# A nanobody against a SnoaL-like domain-containing protein

The target is a SnoaL-like domain-containing protein from Flavobacteriaceae, and the sequence used may be a single domain of it.

Target sequence: MNKTVKDIVRSFYKTDLIHNTEAFSEYLHPEIELYWNSSFGFNKKDFNDIKAMFHEMALSFETLRCEISHLIAEGDTVTVRHTYFVQTIEAPDKEEPIAHFITIWELKNDKLYKGYQISQQGDNAPESIMSFISK

The starting design is a nanobody (VHH) of 120 residues. Where it sits is uncertain, since the prediction cannot place it on the target with confidence.

Starting sequence: QVQLVESGGGLVQPGGSLRLSCAASGFTLSDKKASWVRQAPGEGFEWVSSISKYGTTDDGDSAKGRFTTSRDDAKNTLYLQMSNLQPEDTGVYYCATREYIEYLGLRYSWGQGTQVTVSS

Co-folded model of the target and the binder:
């Protein structure tokens, strides 16, 4: 079944990555590089680093949900604007945004190959949340 | 060393009031989101309330209208004013702080807890 590059990226972010460790080889190119800038500075992540990051999230969070506001493609390049929401162990009845992202993915062989990402730490200000999730 | 110490718990009759304190040392309490969390015997943790580093409070359903969370920056202390206490409020009350660390992880600091018992 042929999937568009947008379908691949959407499917990755909708996958339950903190509970499904087999999904990473389905979506990530083995030579993946993610260039990530945040208020913590710059960090580059490879395949194993990305797996380890989601494993660490699984230790901290009961759920991880991605809300995608924008998903735009040109050729094999996809830009996604998204927010991760979590429920923590001490507040399991509500979600809060952990971070907001804009990520540019270059795909190779229908897998995520190079990523360029900026993120901002989430907060619970209602106007901030609505701004990030609005289409 | 980072430390949180709860106090102010005790035995109280239904309808009574208590004020819990959480004294922080080794860090500035207002730099972090802080929460009150409780655990009844044989049950899991229940979130009671939180205060953001900016001073905005958020209350769980069990706390609304009865409990008030506040922070005294000069004393580096978090408070929970509890009123109209009922037997279902019985449990160990914990003060907790959290911070985001690199790569979307969290680190928690917890106090030892203070016992609140509501009974006749």
């Amino acid at each position: 079944m042929n999937k568009t590059v947008k379908d691949i990226v959407r499917s990755f972010y909708k996958t339950d990555l903190i509970h499904n460790t087999e999904a990473f080889s389905e979506y990530l190119h083995p030579e993946i590089e993610l260039y990530w800038n945040s208020s913590f500075g710059f960090n580059k992540k490879d395949f194993n680093d990305i797996k380890a990051m989601f494993h660490e999230m699984a230790l901290s969070f009961e759920t991880l949900r991605c809300e995608i506001s924008h998903l735009i493609a040109e050729g094999d390049t996809v830009t996604v604007r998204h927010t991760y929401f979590v429920q923590t162990i001490e507040a399991p009845d509500k979600e809060e945004p952990i971070a907001h992202f804009i990520t540019i993915w270059e795909l190779k062989n229908d897998k995520l190959y190079k990523g360029y990402q900026i993120s901002q730490q989430g907060d619970n200000a209602p106007e901030s949340i609505m701004s990030f999730i609005s289409k | 060393q980072v430390q949180l110490v709860e106090s102010g718990g005790g035995l109280v009759q239904p309808g009574g009031s208590l004020r819990l304190s959480c004294a922080a040392s080794g860090f500035t309490l207002s730099d972090k989101k802080a929460s009150w969390v409780r655990q009844a015997p044989g049950e899991g943790f229940e979130w009671v309330s939180s205060i953001s580093k900016y001073g905005t409070t958020d209350d769980g359903d069990s706390a609304k209208g009865r409990f008030t969370t506040s922070r005294d920056d000069a004393k580096n202390t978090l408070y929970l004013q509890m009123s109209n206490l009922q037997p279902e409020d019985t449990g160990v009350y914990y003060c907790a702080t959290r911070e985001y660390i690199e790569y979307l992880g969290l680190r928690y600091s917890w106090g030892q807890g203070t016992q609140v018992t509501v009974s006749s």

Every structure and outcome here comes from computation, and none from measurement. Residues are numbered sequentially along each chain, not by an antibody scheme. All substitutions are in the binder, and each design is made from and compared with the current lead, initially the starting design.

1. The CDR1 substitution p.Lys33Asp leaves predicted binding about the same. It reverses a charge, but neither version has a reliable pose, so no target partner can be assigned to either side chain. The starting design remains the current lead.

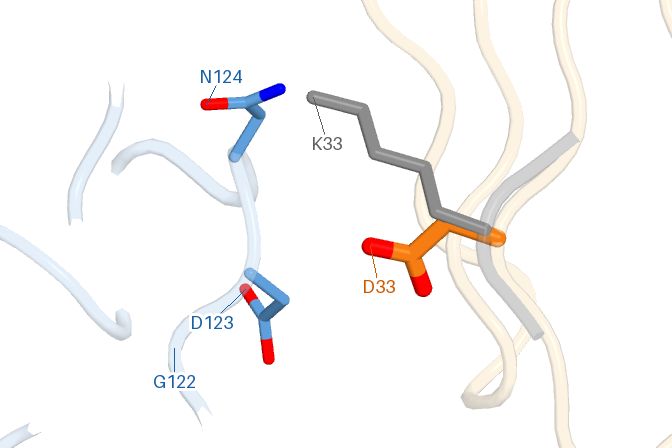
The p.Lys33Asp site near target Gly122, Asp123 and Asn124, with the old binder laid onto the new pose, the old side chain gray, the new one orange and target residues blue. These views use one predicted model apiece and draw its polar contacts as dashes; the text follows the consensus of the predictions, so the two can differ.

2. With p.Leu104Ser, in CDR3, the ranking is essentially unchanged. A hydrophobic side chain gives way to a small hydroxyl-bearing one, and placement stays uncertain. A tie between two unplaced designs says little about what the position needs, and Leu104 stays.

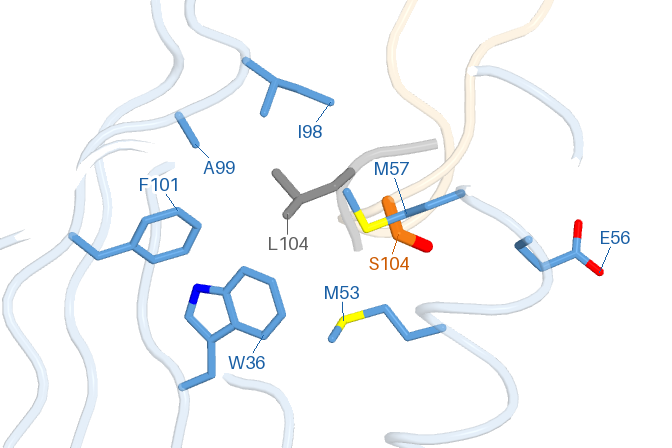
The p.Leu104Ser site with target Trp36, Met53, Met57, Ile98 and Phe101 among its neighbors.

3. The design carrying p.Tyr100Phe + p.Tyr108His ranks lower. Both CDR3 positions lose a phenolic hydroxyl, and position 108 also takes a smaller, more polar ring. With no dependable pose before or after, contacts cannot explain the decline or apportion it. Both tyrosines stay.

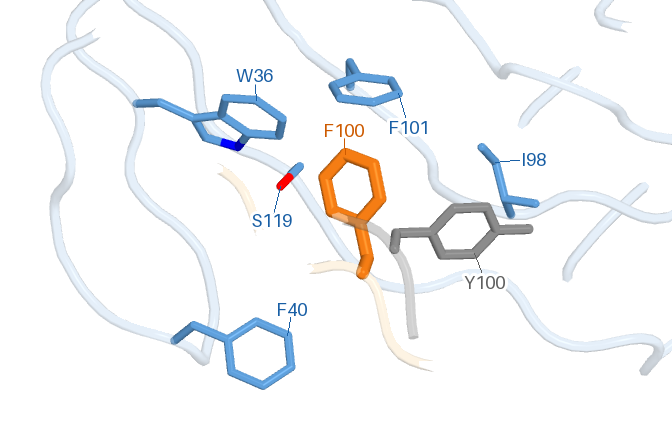
The p.Tyr100Phe site near target Trp36, Phe40, Ile98, Phe101 and Ser119, with the old binder laid onto the new pose.

4. Predicted binding is weaker for p.Arg98Gln + p.Leu104Met. This pair removes a positive charge from CDR3 and replaces a branched hydrophobic side chain with a more flexible one. The binder is still not confidently placed, so the cause is unresolved, and the current lead is unchanged.

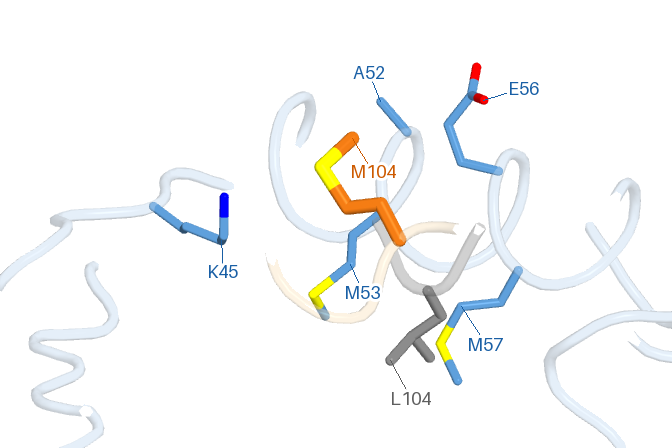
The p.Leu104Met site near target Lys45, Met53, Glu56 and Met57, with the old binder laid onto the new pose.

5. The combination p.Lys32Arg + p.Tyr100Gln is a better predicted binder, and a credible pose now emerges. In CDR3, Gln100 lies against target Phe40, Ile98 and Gln121 and hydrogen-bonds to the last of these. Its slimmer, flexible amide may suit this partly polar spot better than a ring. Arg32, in CDR1, makes no persistent contact with the target. That points toward Gln100, although neither substitution is tested alone. Both are carried forward in the new current lead.

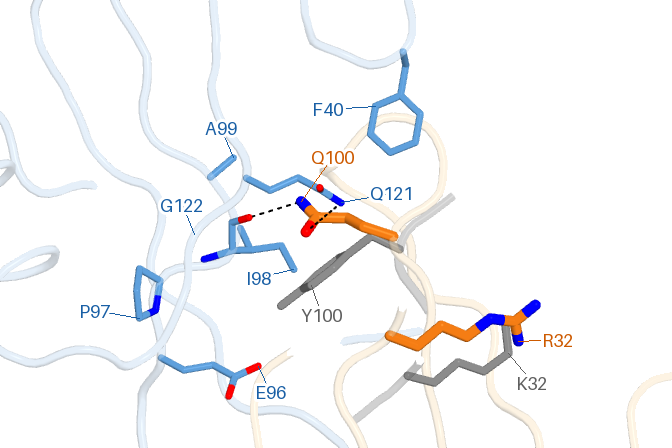
The p.Lys32Arg + p.Tyr100Gln design, with target Phe40, Ile98 and Gln121 among the residues drawn.

6. With p.Leu104Phe + p.Leu106Ser, computed binding goes down sharply. In the current lead these CDR3 leucines cover hydrophobic target residues: Leu104 meets Trp36 and Met57, and Leu106 meets Phe61 and Ile98. After the change the pose is no longer reliable. A rigid ring may fit poorly at 104, or serine may leave a nonpolar surface uncovered at 106, and the pair cannot distinguish these possibilities. The leucines are retained.

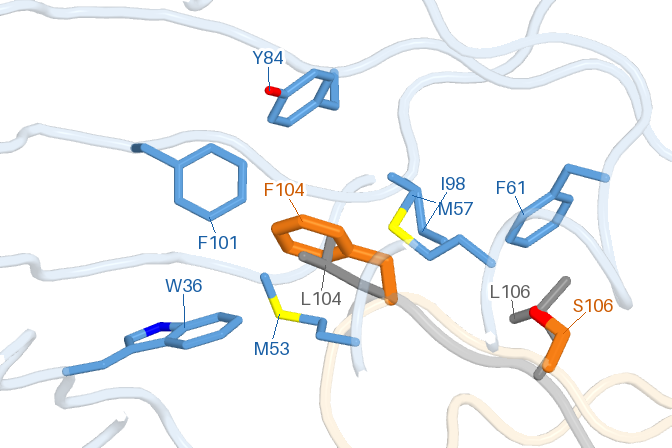
The p.Leu104Phe + p.Leu106Ser sites with target Trp36, Met57, Phe61 and Ile98 among their neighbors.

7. In CDR2, p.Tyr54Lys makes no appreciable difference to predicted binding. Tyr54 rests against target Asp123, whereas the lysine finds no lasting partner despite its complementary charge. Elsewhere, binder Trp110 gains contact with target Glu90, and binder Thr56 leaves target Ala125. The CDR2 contacts appear to be peripheral, and the current lead keeps Tyr54.

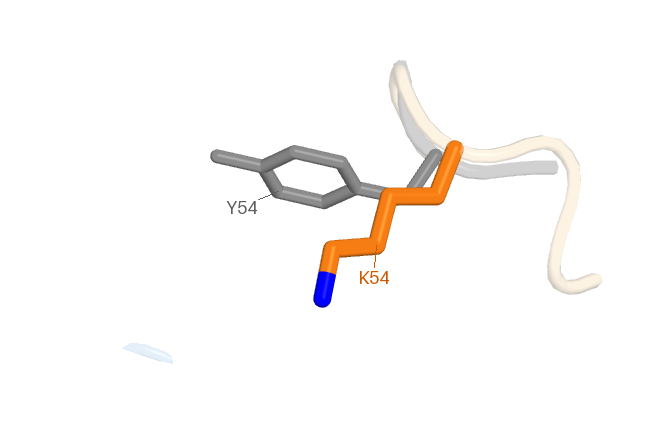
The p.Tyr54Lys site, with the old binder laid onto the new pose and no target residue near enough to draw.

8. The substitution p.Tyr108Lys ranks far lower. Tyr108, in CDR3, lies against the target loop residues Ile89 and Glu90 and hydrogen-bonds to Glu90. With lysine, the binder loses its confident placement. A cation might seem a natural partner for glutamate, but the result suggests that the site favors a broad ring together with a hydrogen-bonding group. Tyr108 stays.

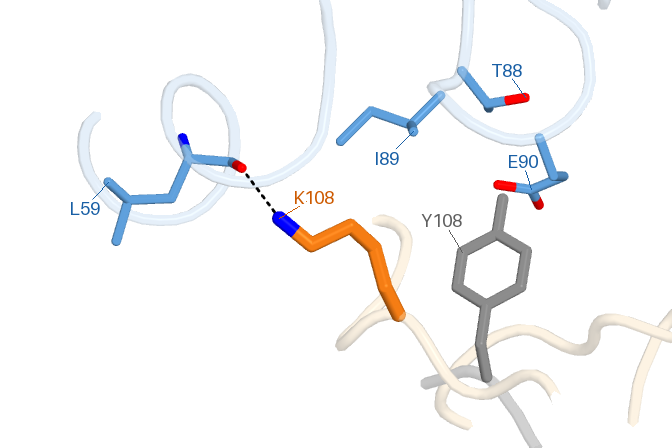
The p.Tyr108Lys site beside target Leu59, Thr88, Ile89 and Glu90.

9. For p.Arg98His, predicted binding is much weaker. Binder Arg98 forms salt bridges with target Glu90 and Glu96, and the histidine design has no trustworthy pose. Histidine is shorter and mostly uncharged at neutral pH, so it probably cannot span and balance these carboxylates as a guanidinium group does. The current lead keeps its arginine.

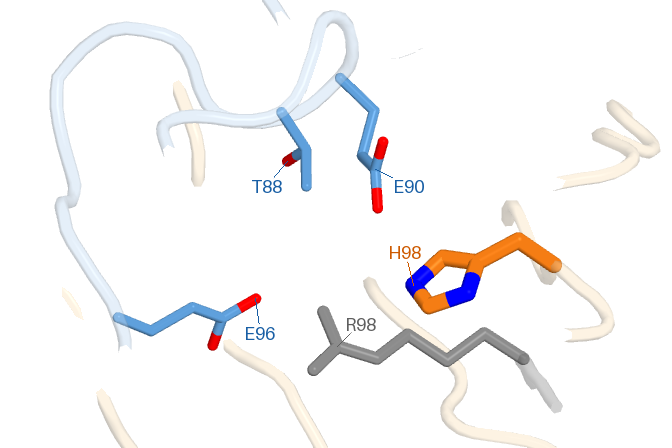
The p.Arg98His site beside target Thr88, Glu90 and Glu96.

10. Computed binding goes up markedly with p.Gly105Ile. The CDR3 glycine has no stable contact, whereas isoleucine leans on Glu56 in a target helix. Nearby, binder Tyr103 gains packing and a hydrogen bond with target Ser119, plus a hydrogen bond to the backbone of Gln120. Binder Thr56 loses contact with target Ala125, and binder Gln100 no longer packs against target Gln121. Beyond adding surface, a β-branched residue in place of glycine may restrain the loop in a favorable shape. This design becomes the current lead.

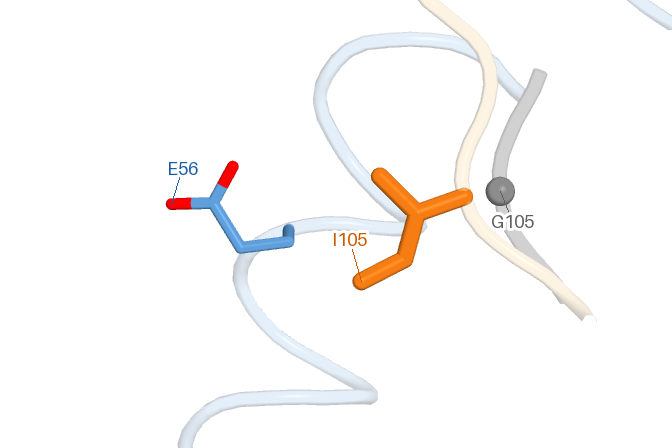
The p.Gly105Ile site beside target Glu56.

11. The design with p.Leu104Tyr is a far poorer predicted binder. Leu104 nestles among target Trp36, Met53, Met57, Ile98 and Phe101, while tyrosine keeps the first three and loses Ile98 and Phe101. Binder Tyr103 and Leu106 pick up target Ala99 and Thr88, respectively. However, Tyr103 gives up its bond to the Gln120 backbone, and binder Gln100 and Tyr108 part from target Phe40 and Ser60. The larger, hydroxyl-tipped ring seems to seat badly in this hydrophobic pocket and disturb the loop, in keeping with design 6. Leu104 is retained.

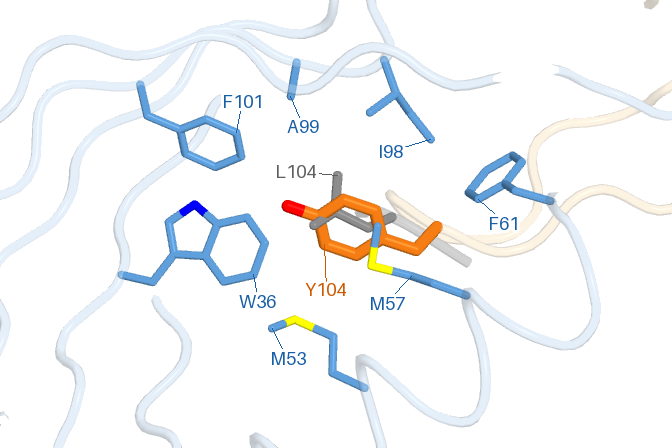
The p.Leu104Tyr site with target Trp36, Met53, Met57, Ile98 and Phe101 among the residues drawn.

12. With p.Tyr103His + p.Tyr108Arg, the design ranks much lower. Tyr103 lies along target Trp36, Ser38, Phe40, Ser119 and Gln121, hydrogen-bonding to Ser119 and to the backbone from Ser119 to Gln121. Histidine stays in this region and bonds to target Ser39 and Ser119, but loses Trp36 and the backbone bonds. Arg108 forms a salt bridge with target Glu90 and hydrogen-bonds to Ser60, but lacks the tyrosine's contact with Ile89. Binder Arg98 meanwhile loses its own bridge to Glu90, and binder Leu104 trades target Ile98 for Tyr84. New polar contacts, including a bridge from binder Glu102 to target Lys45, apparently fail to repay these losses. Neither substitution can be blamed alone, and neither is kept.

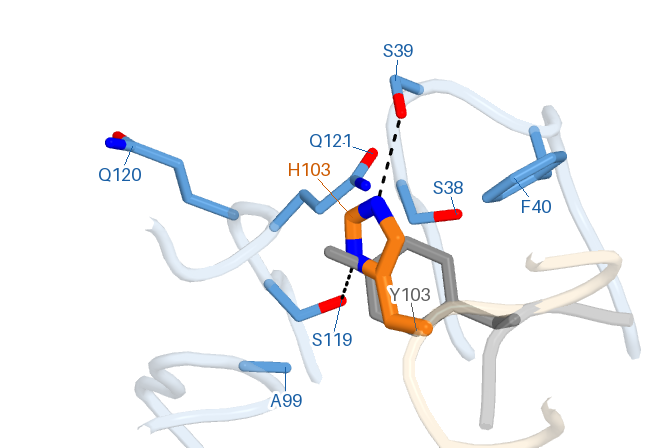
The p.Tyr103His site with target Ser38, Ser39, Phe40, Ser119 and Gln121 among its neighbors.

13. The CDR1 substitution p.Ser35Asn makes predicted binding far weaker. Serine and asparagine both only graze target Glu90, so the contacts do not account for the drop. One possibility is that the larger side chain crowds the binder's own structure. Ser35 stays.

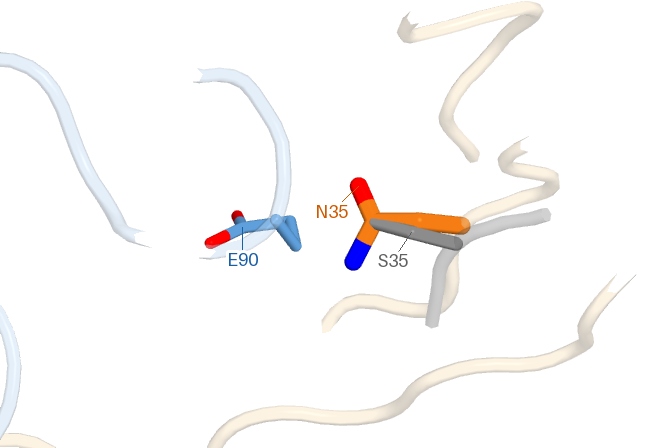
The p.Ser35Asn site beside target Glu90.

14. At the same position, p.Ser35His sends computed binding steeply down. Where serine only brushes target Glu90, histidine presses against it and forms a hydrogen bond. Binder Tyr103 gains target Ala99, while the framework residue Trp110 loses target Ile89. Together with the asparagine result, this suggests that position 35 has little spare room, even for a group that adds a bond. The current lead stands.

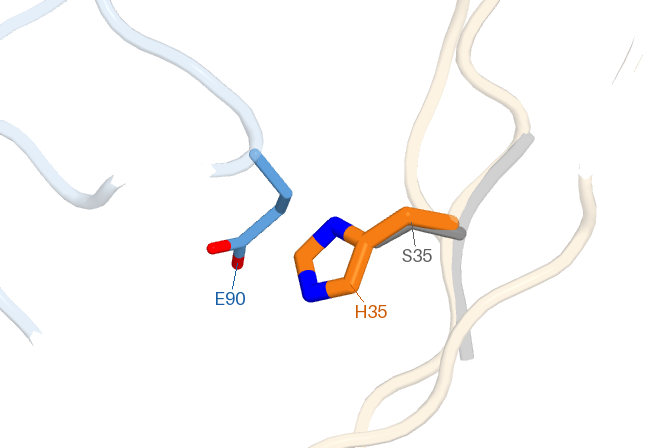
The p.Ser35His site beside target Glu90.

15. The pair p.Arg98Tyr + p.Tyr108Ala gives a much poorer predicted binder. Tyr98 touches and hydrogen-bonds to target Glu90, but the salt bridges to Glu90 and Glu96 are gone. Ala108 hardly reaches Glu90 and abandons Ser60 and Ile89. Binder Leu106 and Trp110 also lose target Phe61 and Ile89, respectively. In return, binder Phe45 meets target Glu90, and binder Arg107 pairs with target Glu56. Designs 8 and 9 show that each substituted position is sensitive alone, so both may contribute. The pair is not carried forward.

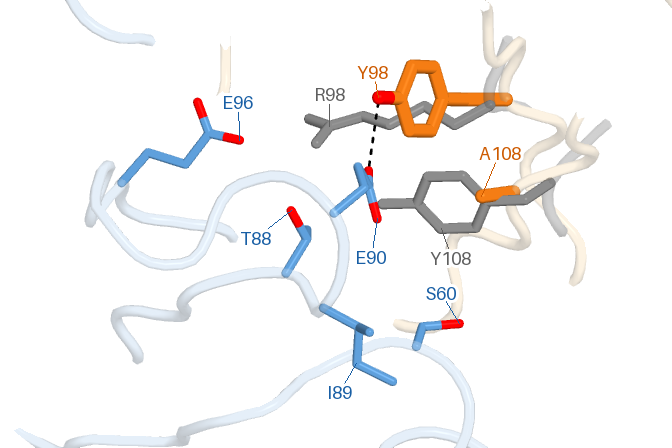
The p.Arg98Tyr + p.Tyr108Ala sites with target Ser60, Thr88, Ile89, Glu90 and Glu96.

16. With p.Tyr103Ile, predicted binding is stronger. Isoleucine forfeits the tyrosine's hydrogen bonds, but keeps its packing against target Trp36, Ser38, Phe40, Ser119 and Gln121 and adds Phe101. Other binder residues gain contacts too: Gln100 with target Gln121, Leu104 with Tyr84, and Leu106 with Ser60. A compact hydrophobic side chain seems to let the loop settle more closely, without the cost of stripping water from a hydroxyl. The hydrogen bonds lost in design 12 are therefore not essential in themselves. This design is the new current lead.

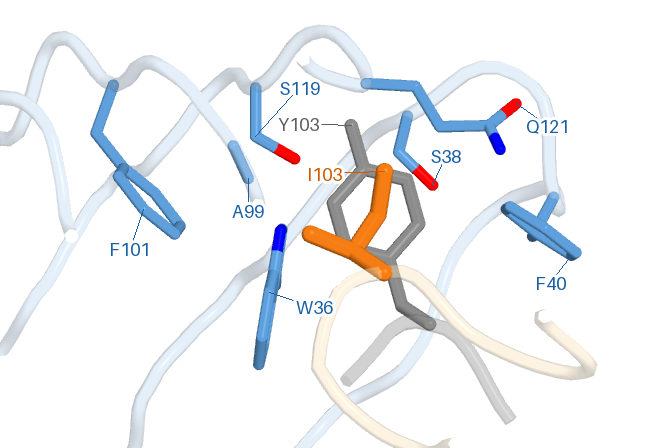
The p.Tyr103Ile site with target Trp36, Ser38, Phe40, Phe101, Ser119 and Gln121 among its neighbors.

17. The design with p.Ile105Asp + p.Leu106Phe ranks lower. Aspartate replaces the isoleucine's packing on target Glu56 with a nearby negative charge, which is likely to repel it. Phe106 keeps target Phe61 and Ile98 and adds Thr88, but loses both the packing and the backbone hydrogen bond that Leu106 makes with Ser60. Binder Glu102 gains contact with target Phe40. Either substitution could explain the decline, and the current lead is unchanged.

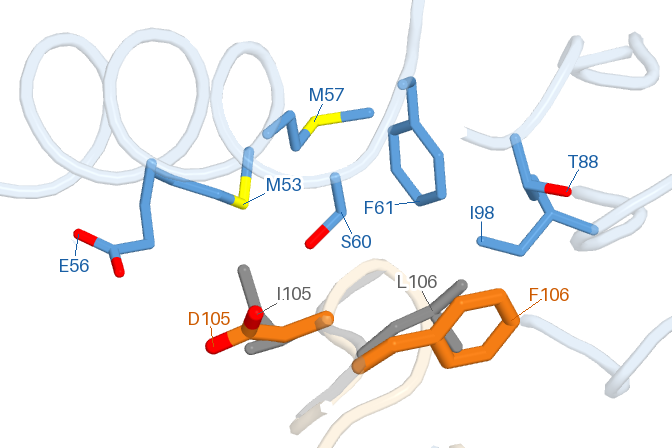
The p.Ile105Asp + p.Leu106Phe sites with target Glu56, Ser60, Phe61, Thr88 and Ile98 among the residues drawn.

The best design overall is design 16, which carries p.Lys32Arg + p.Tyr100Gln + p.Tyr103Ile + p.Gly105Ile. It ranks far higher than the starting design, and its interface is predicted with confidence.

Final sequence: QVQLVESGGGLVQPGGSLRLSCAASGFTLSDRKASWVRQAPGEGFEWVSSISKYGTTDDGDSAKGRFTTSRDDAKNTLYLQMSNLQPEDTGVYYCATREQIEILILRYSWGQGTQVTVSS

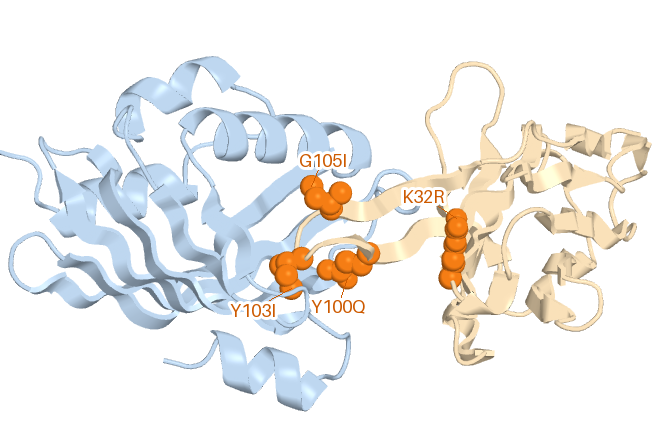
The whole final complex, with the target pale blue, the binder pale orange and side chains that differ from the start shown as orange spheres.

For this target, the predictions favor an interface carried by CDR3, with a run of branched aliphatic side chains at its center. Binder Ile103 covers the strand and loop surface around target Trp36, Phe40 and Phe101. Leu104 fills the pocket between the helical Met53 and Met57 and the strand residues Trp36, Tyr84, Ile98 and Phe101. Ile105 rests on target Glu56, and Leu106 on Ser60, Phe61 and Ile98. Beside them, binder Gln100 offers an amide to target Gln121.

The target loop around Glu90 calls for both charge and shape. The predictions favor arginine at binder position 98, bridging target Glu90 and Glu96, tyrosine at 108, against Ile89 and Glu90, and a small serine at 35. Framework residues Val37, Trp47 and Trp110 also lie against this loop, and binder Asp58 pairs with target Lys94, although these positions are never varied.

The predictions argue against aromatic rings at 104, larger residues at 35, and replacing Arg98 or Tyr108. Less certainly, since the evidence comes from paired substitutions, they discourage an acid at 105 and serine or phenylalanine at 106. Throughout, a new hydrogen bond or salt bridge appears to be a poor trade if it disturbs the surrounding packing.